# Fitting a helical binder to a Roadblock/LC7 domain

How does a binder cover a surface that is both oily and polar? This site, on a bacterial Roadblock/LC7 domain-containing protein, mixes hydrophobic side chains with charged groups and exposed backbone. Burying the hydrophobic parts is favorable, but polar atoms that lose their water need new partners.

The target sequence: MFKKILQPLVEETEGGVGAILIGYDGIPIDQYVKPEGGLNLGLVAVELVSALKEVKKAVVLLNLGGLEEVSLKTQSFHILVRTLDENYFVALAINDRGNLGKARYLLSRDRIKILEALS

The starting binder, a 64-residue minibinder that meets the site with two helices: NKELKKFLKKLFHFFRKILRALKKKIEKKGGNEEEKEIYERIRRILLRLRRFVQELYDEVEEQQ

Backbone model:
């Protein structure tokens, strides 16, 4: 259902390592991760859910509107998180040589496709 | 074939609904640890069934 969207998203993203579709409830839906990428994206996303829920609460409490995007830069990876709706987000991982701007564009393009597949 | 894909989508969402309810039981504070282990076993089974439904959906779509 979702690998047909996630796989091209990862492959077209410069430096793309993987993408995961997951609920804010911490329940994964699907993922595509390059075998040689060196990242357990499933584990990363599940562990990030708690932090993302706290950020989501904080922006509402501060009257900043709804959370749309979080980016996490580590020494080896960039994890771009995009909210799809109240229930779901996509995390796209790129390596340290990837193109973040293109990653944002492609994720924005494919957000609508993923929402349609979920409906 | 359209009806089969629609049914498989409904089944996917049904399993997701059950998985959400089950996660709440597993994460409930003060619960019985033996009971939580049983819930975790059920959860793993449901995740596999949901994945199988996703694979069936893709097989039906590929045949069209």
């Amino acid at each position: 259902m979702f690998k047909k969207i996630l796989q091209p998203l990862v492959e077209e993203t410069e430096g793309g390592v993987g993408a995961i579709l997951i609920g804010y409830d911490g329940i994964p839906i699907d993922q595509y991760v390059k075998p040689e990428g060196g990242l357990n994206l499933g584990l990363v996303a599940v562990e990030l859910v708690s932090a993302l829920k706290e950020v989501k609460k904080a922006v509402v409490l501060l009257n900043l509107g709804g959370l749309e995007e979080v980016s996490l830069k580590t020494q080896s990876f960039h994890i771009l998180v995009r909210t799809l709706d109240e229930n779901y987000f996509v995390a796209l991982a790129i390596n340290d040589r990837g193109n973040l701007g293109k990653a944002r564009y492609l994720l924005s393009r494919d957000r609508i496709k993923i929402l349609e597949a979920l409906s | 074939n359209k009806e089969l894909k629609k049914f498989l989508k409904k089944l996917f969402h049904f399993f997701r609904k059950i998985l959400r309810a089950l996660k709440k039981k597993i994460e409930k504070k003060g619960g019985n640890e033996e009971e939580k282990e049983i819930y975790e076993r059920i959860r793993r089974i449901l995740l596999r069934l949901r994945r199988f439904v996703q694979e069936l959906y893709d097989e039906v779509e590929e045949q069209q």

Every structure here is predicted, and every verdict on binding is computed from those structures rather than measured. All mutations are in the binder, and each design is built on the incumbent, the best so far.

## Both helices at the hydrophobic patch

We begin in the first helix with histidine 13 to tyrosine and leucine 19 to lysine. His13 hydrogen-bonds to the backbone of the target's Leu118, while Leu19 grazes its Ile27. Beneficial, detrimental or neutral?

Severely detrimental, by prediction, so the starting binder stays. The variant cannot be placed reliably. A bulkier ring or a charge beside the target's Ile27 could be responsible.

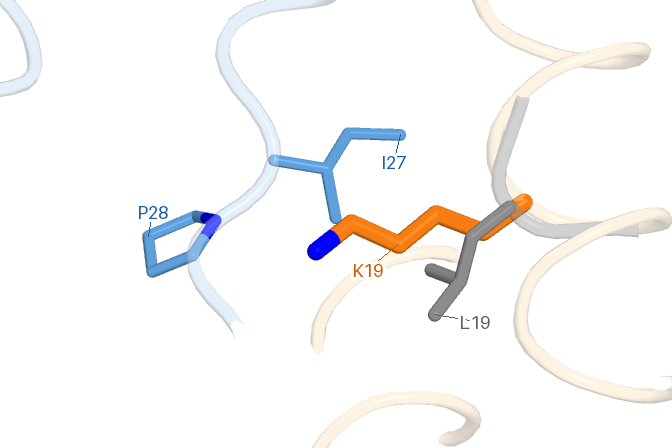
Leucine 19 to lysine, overlaid on the earlier pose near the target's Ile27 and Pro28, with the old side chain gray, the new one orange and target residues blue. Only one of the repeated predictions is pictured each time, with dashes for its possible hydrogen bonds; the text follows the consensus of the predictions, so the two can differ.

Now take arginine 16 to histidine and, in the second helix, glutamine 54 to methionine. Arg16 forms a salt bridge with the target's Asp25 and hydrogen-bonds to its Tyr88; Gln54 touches its Met1 and hydrogen-bonds to its Asp30. A colleague expects poorer binding. Do you?

Predicted binding is stronger, and this design becomes the incumbent. His16 rests against the target's Ile27 and Ile29, Met54 against its Met1 and Phe2, and the binder's Glu62 now pairs with its Lys4. Together the mutations trade polar bonds for hydrophobic cover, which may suit this patch.

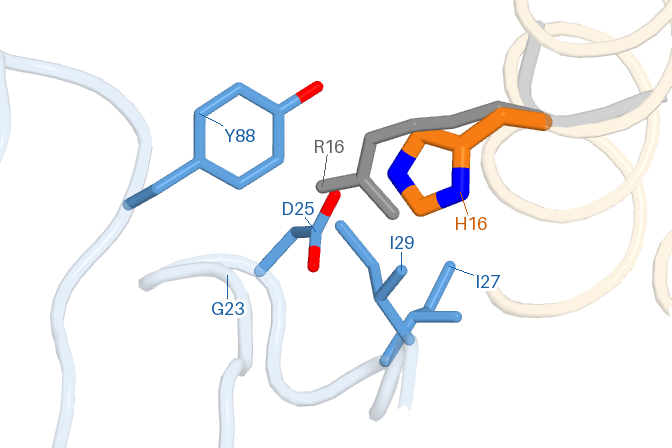
Arginine 16 to histidine, with the target's Asp25, Ile27, Ile29 and Tyr88.

Phe12, in the first helix, covers the target's Met1, Phe2 and Ile29, and Arg50, in the second, hydrogen-bonds to the backbone of its Pro28. Does phenylalanine 12 to leucine, with arginine 50 to lysine, help, hurt or do neither?

It hurts badly in the prediction, which finds no dependable arrangement. Both swaps look conservative, yet leucine lacks the broad ring and lysine offers fewer hydrogen-bonding options.

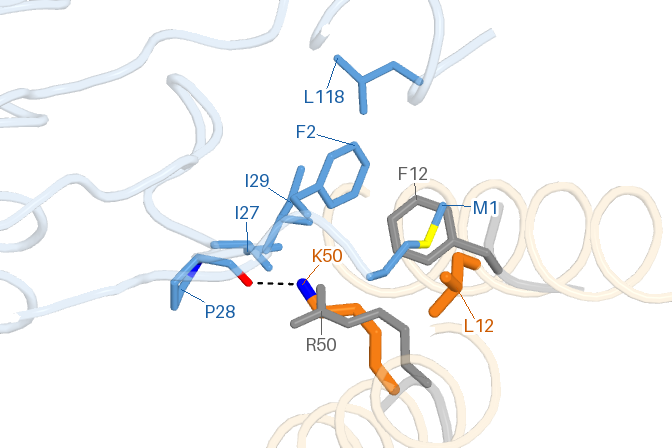
Phenylalanine 12 to leucine and arginine 50 to lysine, with the target's Met1, Phe2, Pro28 and Ile29.

Next come histidine 16 to asparagine and leucine 19 to glutamine. His16 lies on the target's Ile27 and Ile29, and Leu19 skims the former. Which label fits: beneficial, detrimental or neutral?

Detrimental, as modelled. Asn16 hydrogen-bonds to the target's Tyr88 but leaves the isoleucines, and Gln19 only brushes its Asp25. The binder's Lys23 also lets go of Ile27, so lost hydrophobic cover is a plausible cause.

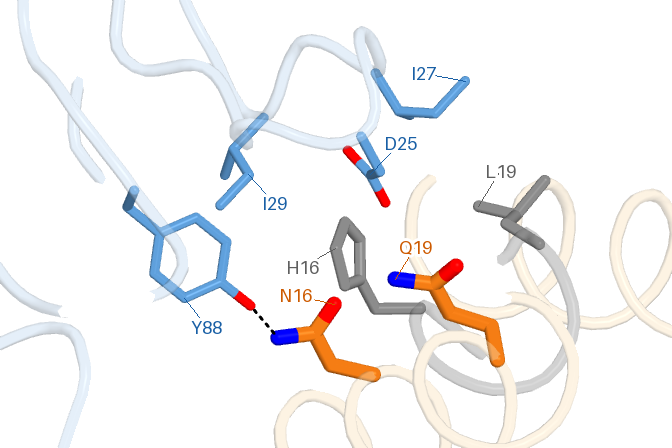
Histidine 16 to asparagine and leucine 19 to glutamine, with the target's Asp25, Ile27, Ile29 and Tyr88.

Consider histidine 16 to isoleucine with methionine 54 to tyrosine. His16 meets the target's Ile27 and Ile29, and Met54 its Met1 and Phe2. Is my colleague right to expect weaker binding?

Yes, the prediction is far weaker, with no trustworthy placement. Hydrophobicity alone seems insufficient: branched isoleucine and rigid tyrosine may not fit where a flat ring and a flexible chain do.

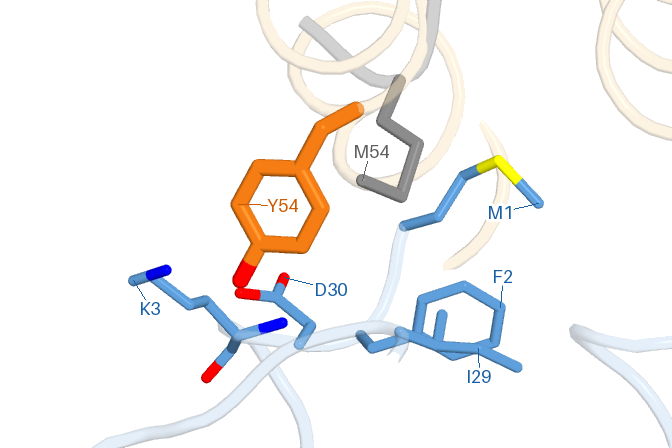
Methionine 54 to tyrosine, overlaid on the earlier pose near the target's Met1, Phe2, Ile29 and Asp30.

## The flanks near the target's Lys4 and Ile27

Leu19 just reaches the target's Ile27, and Glu62, at the tip of the second helix, forms a salt bridge with its Lys4. How would you rate leucine 19 to methionine with glutamate 62 to histidine?

The pair is predicted to hurt. Met19 makes fuller contact with the target's Ile27, but His62 finds no lasting partner. The lost charge pair may outweigh the added packing.

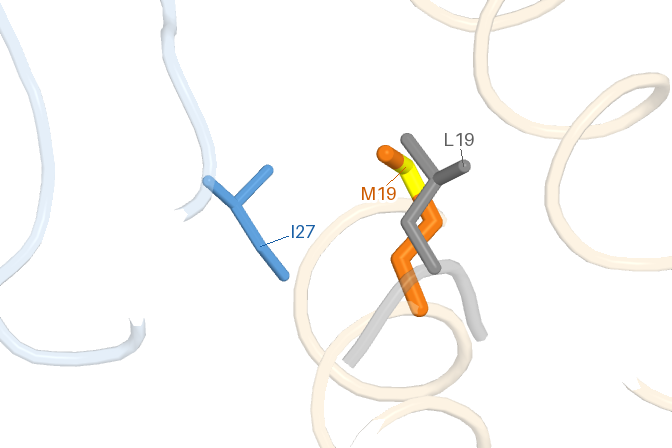
Leucine 19 to methionine, beside the target's Ile27.

In the second helix, try leucine 47 to phenylalanine and glutamate 62 to aspartate. Leu47 has no regular contact, and Glu62 pairs with the target's Lys4. Beneficial, detrimental or neutral?

Beneficial in the calculation, so both mutations join the incumbent. Phe47 reaches the target's Ile27 and Pro28, Asp62 keeps the salt bridge, and the binder's His16 gains a hydrogen bond to the target's Tyr88. The larger ring probably covers surface that leucine cannot reach.

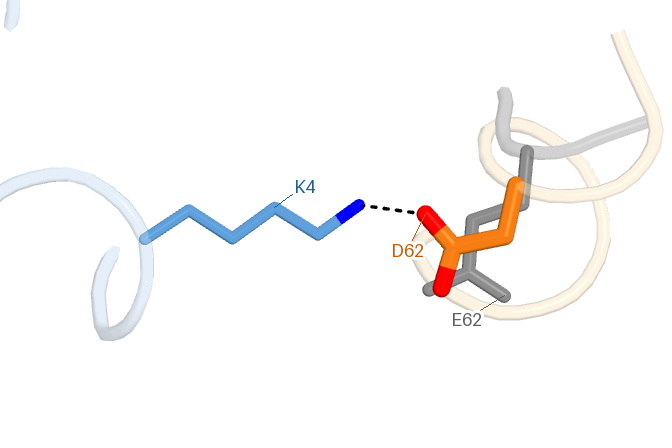
Glutamate 62 to aspartate, beside the target's Lys4.

## The target's termini, its exposed backbone and the binder's periphery

In the first helix, Lys9 touches the target's Met1 and hydrogen-bonds to the backbone of its Ala117 and Ser119, while Phe12 covers its Met1, Phe2 and Ile29. My colleague expects lysine 9 to arginine, with phenylalanine 12 to histidine, to weaken binding. Is that so?

Yes, and the predicted loss is large. Arg9 drops the backbone bonds, and His12 no longer reaches the target's Ile29. Keeping a charge and a ring apparently does not preserve the fit.

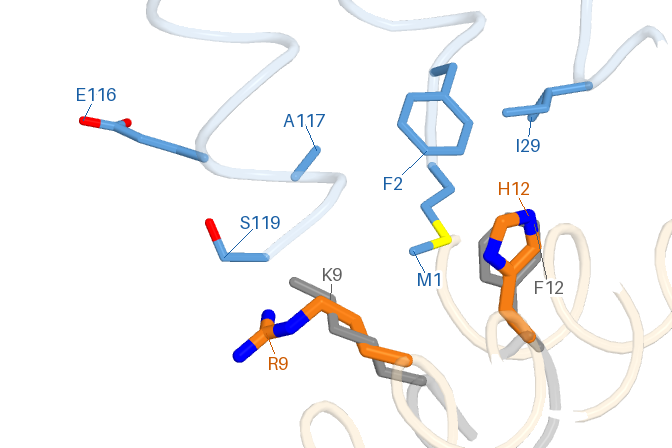
Lysine 9 to arginine and phenylalanine 12 to histidine, with the target's Met1, Phe2, Ile29, Ala117 and Ser119.

Suppose we combine lysine 36 to arginine with arginine 50 to lysine, both in the second helix. Lys36 makes no consistent contact; Arg50 now hydrogen-bonds to the backbone of the target's Pro28 and Ile29 and leans on the latter. Help, harm or neither?

Considerable harm is predicted. Arg36 stays off the target, while Lys50 holds only its Pro28. That points toward position 50, where arginine's branched head can bridge neighboring carbonyls, though the mutations are not tested separately.

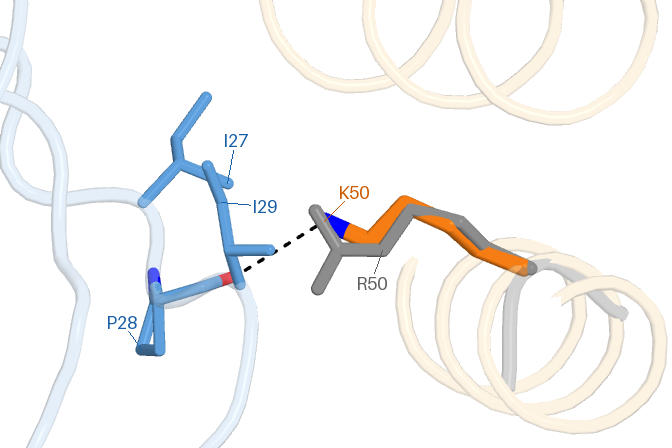
Arginine 50 to lysine, with the target's Ile27, Pro28 and Ile29.

Neither Lys2, in the first helix, nor Arg43, in the second, keeps contact with the target. Is lysine 2 to glutamine, with arginine 43 to methionine, beneficial, detrimental or neutral?

Beneficial, by prediction, giving a new incumbent. Neither new residue engages the target, although the binder's Lys23 now touches its Asp25. The contacts do not really explain the gain.

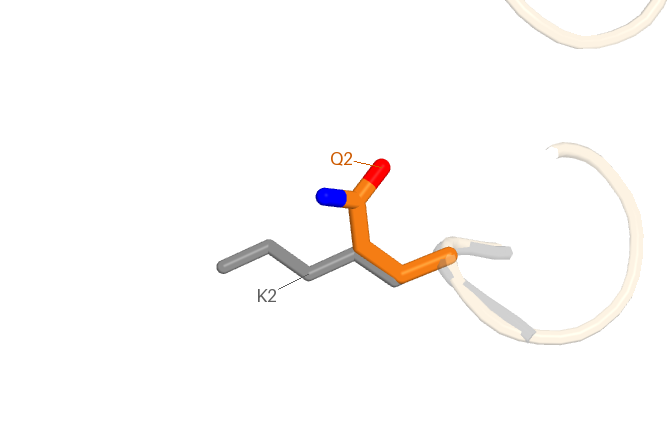
Lysine 2 to glutamine, with no target residue close enough to draw.

Arg50 holds the backbone of the target's Pro28 and Ile29, and Met54 lies against its Met1, Phe2 and Ile29. Take arginine 50 to glutamate and methionine 54 to phenylalanine. Would you join my colleague in expecting poorer binding?

The modelled binding is much poorer. Phe54 keeps those contacts and adds the target's Asp30, but Glu50 merely grazes its Ile29. A carboxylate cannot donate hydrogen bonds to carbonyls, a likely cost, and the new ring may also crowd the patch.

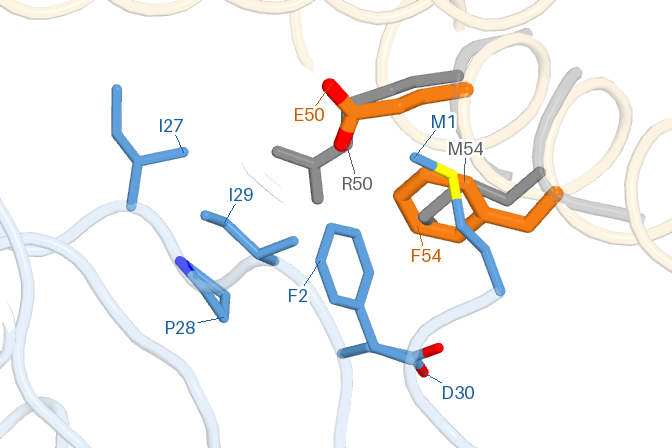
Methionine 54 to phenylalanine and arginine 50 to glutamate, with the target's Met1, Phe2, Pro28, Ile29 and Asp30.

In the first helix, Phe12 covers the target's Met1, Phe2 and Ile29, while Arg20 pairs with its Asp25 and touches its Ile27. How do you rate phenylalanine 12 to alanine with arginine 20 to leucine?

It is predicted to hurt greatly, leaving no credible model of the complex. Alanine removes the ring and leucine the charge, and either loss might suffice.

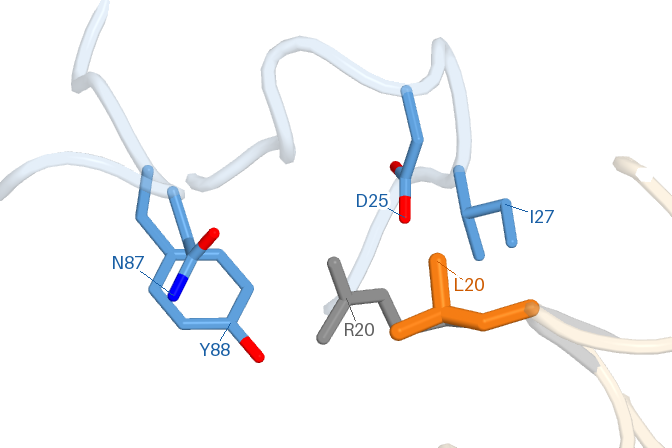
Arginine 20 to leucine, overlaid on the earlier pose near the target's Asp25, Ile27, Asn87 and Tyr88.

Staying in that helix, take histidine 13 to glutamine and glutamate 27 to aspartate. His13 bonds to the backbone of the target's Leu118, and Glu27 brushes its Asp25. Which label applies?

Neutral, as computed, so the incumbent stays. Asp27 sits clear of the target, and Gln13 makes the same backbone bond. A modestly sized hydrogen-bonding side chain may be enough there.

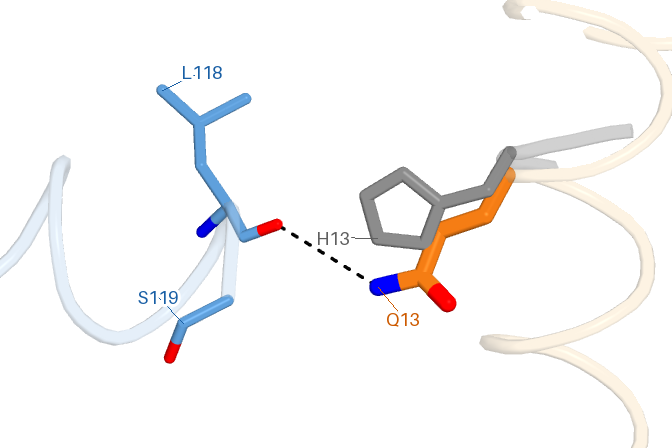
Histidine 13 to glutamine, with the target's Leu118 and Ser119.

Now pair glutamate 27 to aspartate with arginine 51 to glutamine. Glu27 skims the target's Asp25, and Arg51, in the second helix, has no regular partner. My colleague expects a weaker binder. What is your opinion?

It is predicted to be stronger, and both mutations are kept. Gln51 hydrogen-bonds to the backbone of the target's Ile29, while Asp27 stays marginal. The binder's Arg20 also gains a bond to the target's Asn87, though Phe47 leaves its Ile27. Since Asp27 also appears in the preceding neutral design, Gln51 is the likelier contributor.

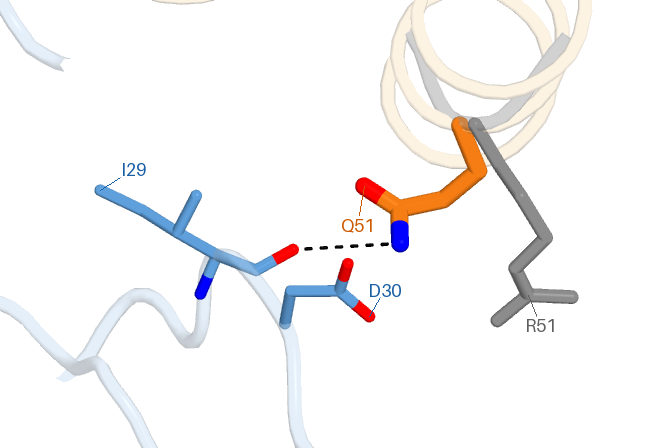
Arginine 51 to glutamine, with the target's Ile29 and Asp30.

Glu33 and Arg48, in the second helix, both stay off the target. Does glutamate 33 to lysine, with arginine 48 to alanine, help, hurt or do neither?

Neither, in the prediction, and the incumbent stands. The replacements also stay off the target, which probably explains the tolerance.

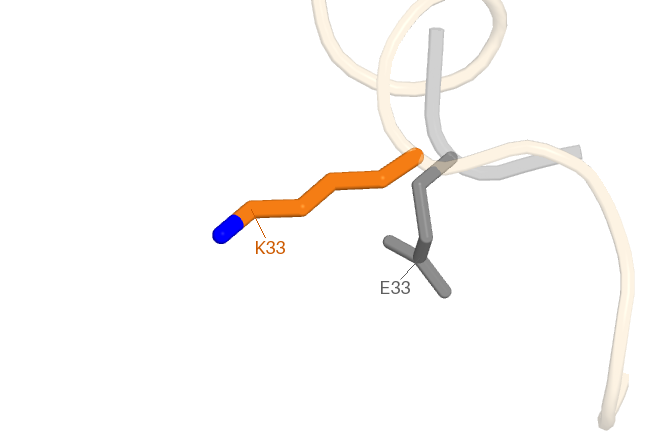
Glutamate 33 to lysine, with no target residue close enough to draw.

Leu19 grazes the target's Ile27, and Met54 spans its Met1, Phe2, Ile29 and Asp30. Is leucine 19 to phenylalanine, with methionine 54 to leucine, beneficial, detrimental or neutral?

The computed effect is detrimental. Phe19 settles against the target's Ile27, but Leu54 loses its Ile29, and the binder's Phe47 slips off its Pro28. Leucine may lack methionine's reach, or the new ring may shift the helices.

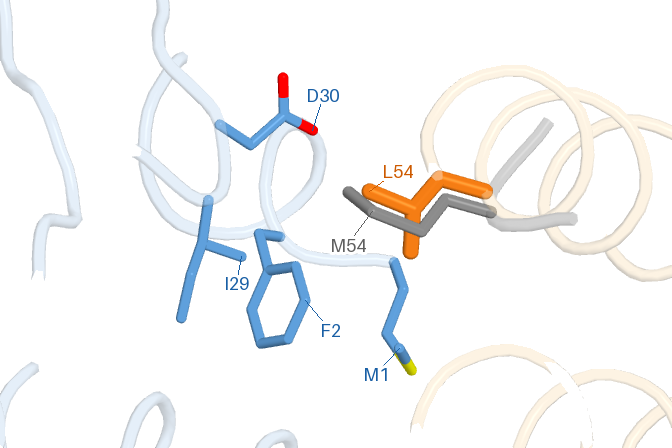
Methionine 54 to leucine, with the target's Met1, Phe2, Ile29 and Asp30.

## What the target wants

The best design carries Gln2, His16, Asp27, Met43, Phe47, Gln51, Met54 and Asp62. Its interface is modelled with confidence, and its predicted binding is far better than the starting binder's.

Its sequence: NQELKKFLKKLFHFFHKILRALKKKIDKKGGNEEEKEIYERIMRILFRLRQFVMELYDEVEDQQ

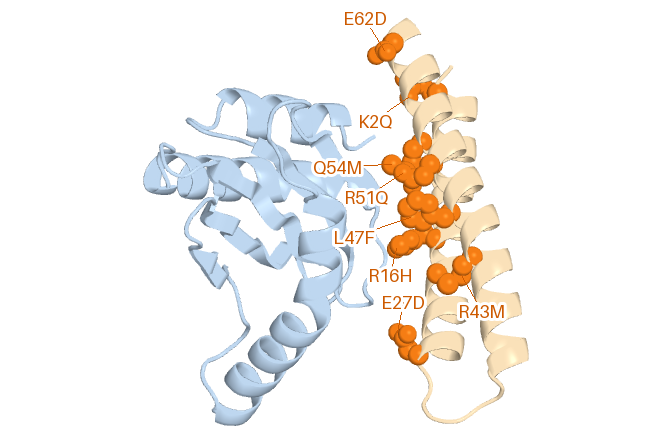
The final complex, with the target pale blue, the binder pale orange and side chains that differ from the start as orange spheres.

With mutations always made in pairs, single-position preferences remain inferences. Over the target's Met1, Phe2, Pro28 and Ile29, the predictions favor well-fitted cover: phenylalanine at binder positions 12 and 47, flexible methionine at 54, and histidine at 16, which also hydrogen-bonds to the target's Tyr88.

For the target's exposed backbone they favor hydrogen-bonding partners: Arg50 and Gln51 along its Pro28 and Ile29, and Lys9 with histidine or glutamine at 13 along its C-terminus. They also favor Arg20 opposite its Asp25 and an acid at 62 opposite its Lys4.

The predictions argue against replacing Phe12 or Arg50, even conservatively, against rings or leucine at 54, and against giving up those salt bridges. No design that replaces Leu19 improves on its incumbent, even when it gains contact with the target's Ile27.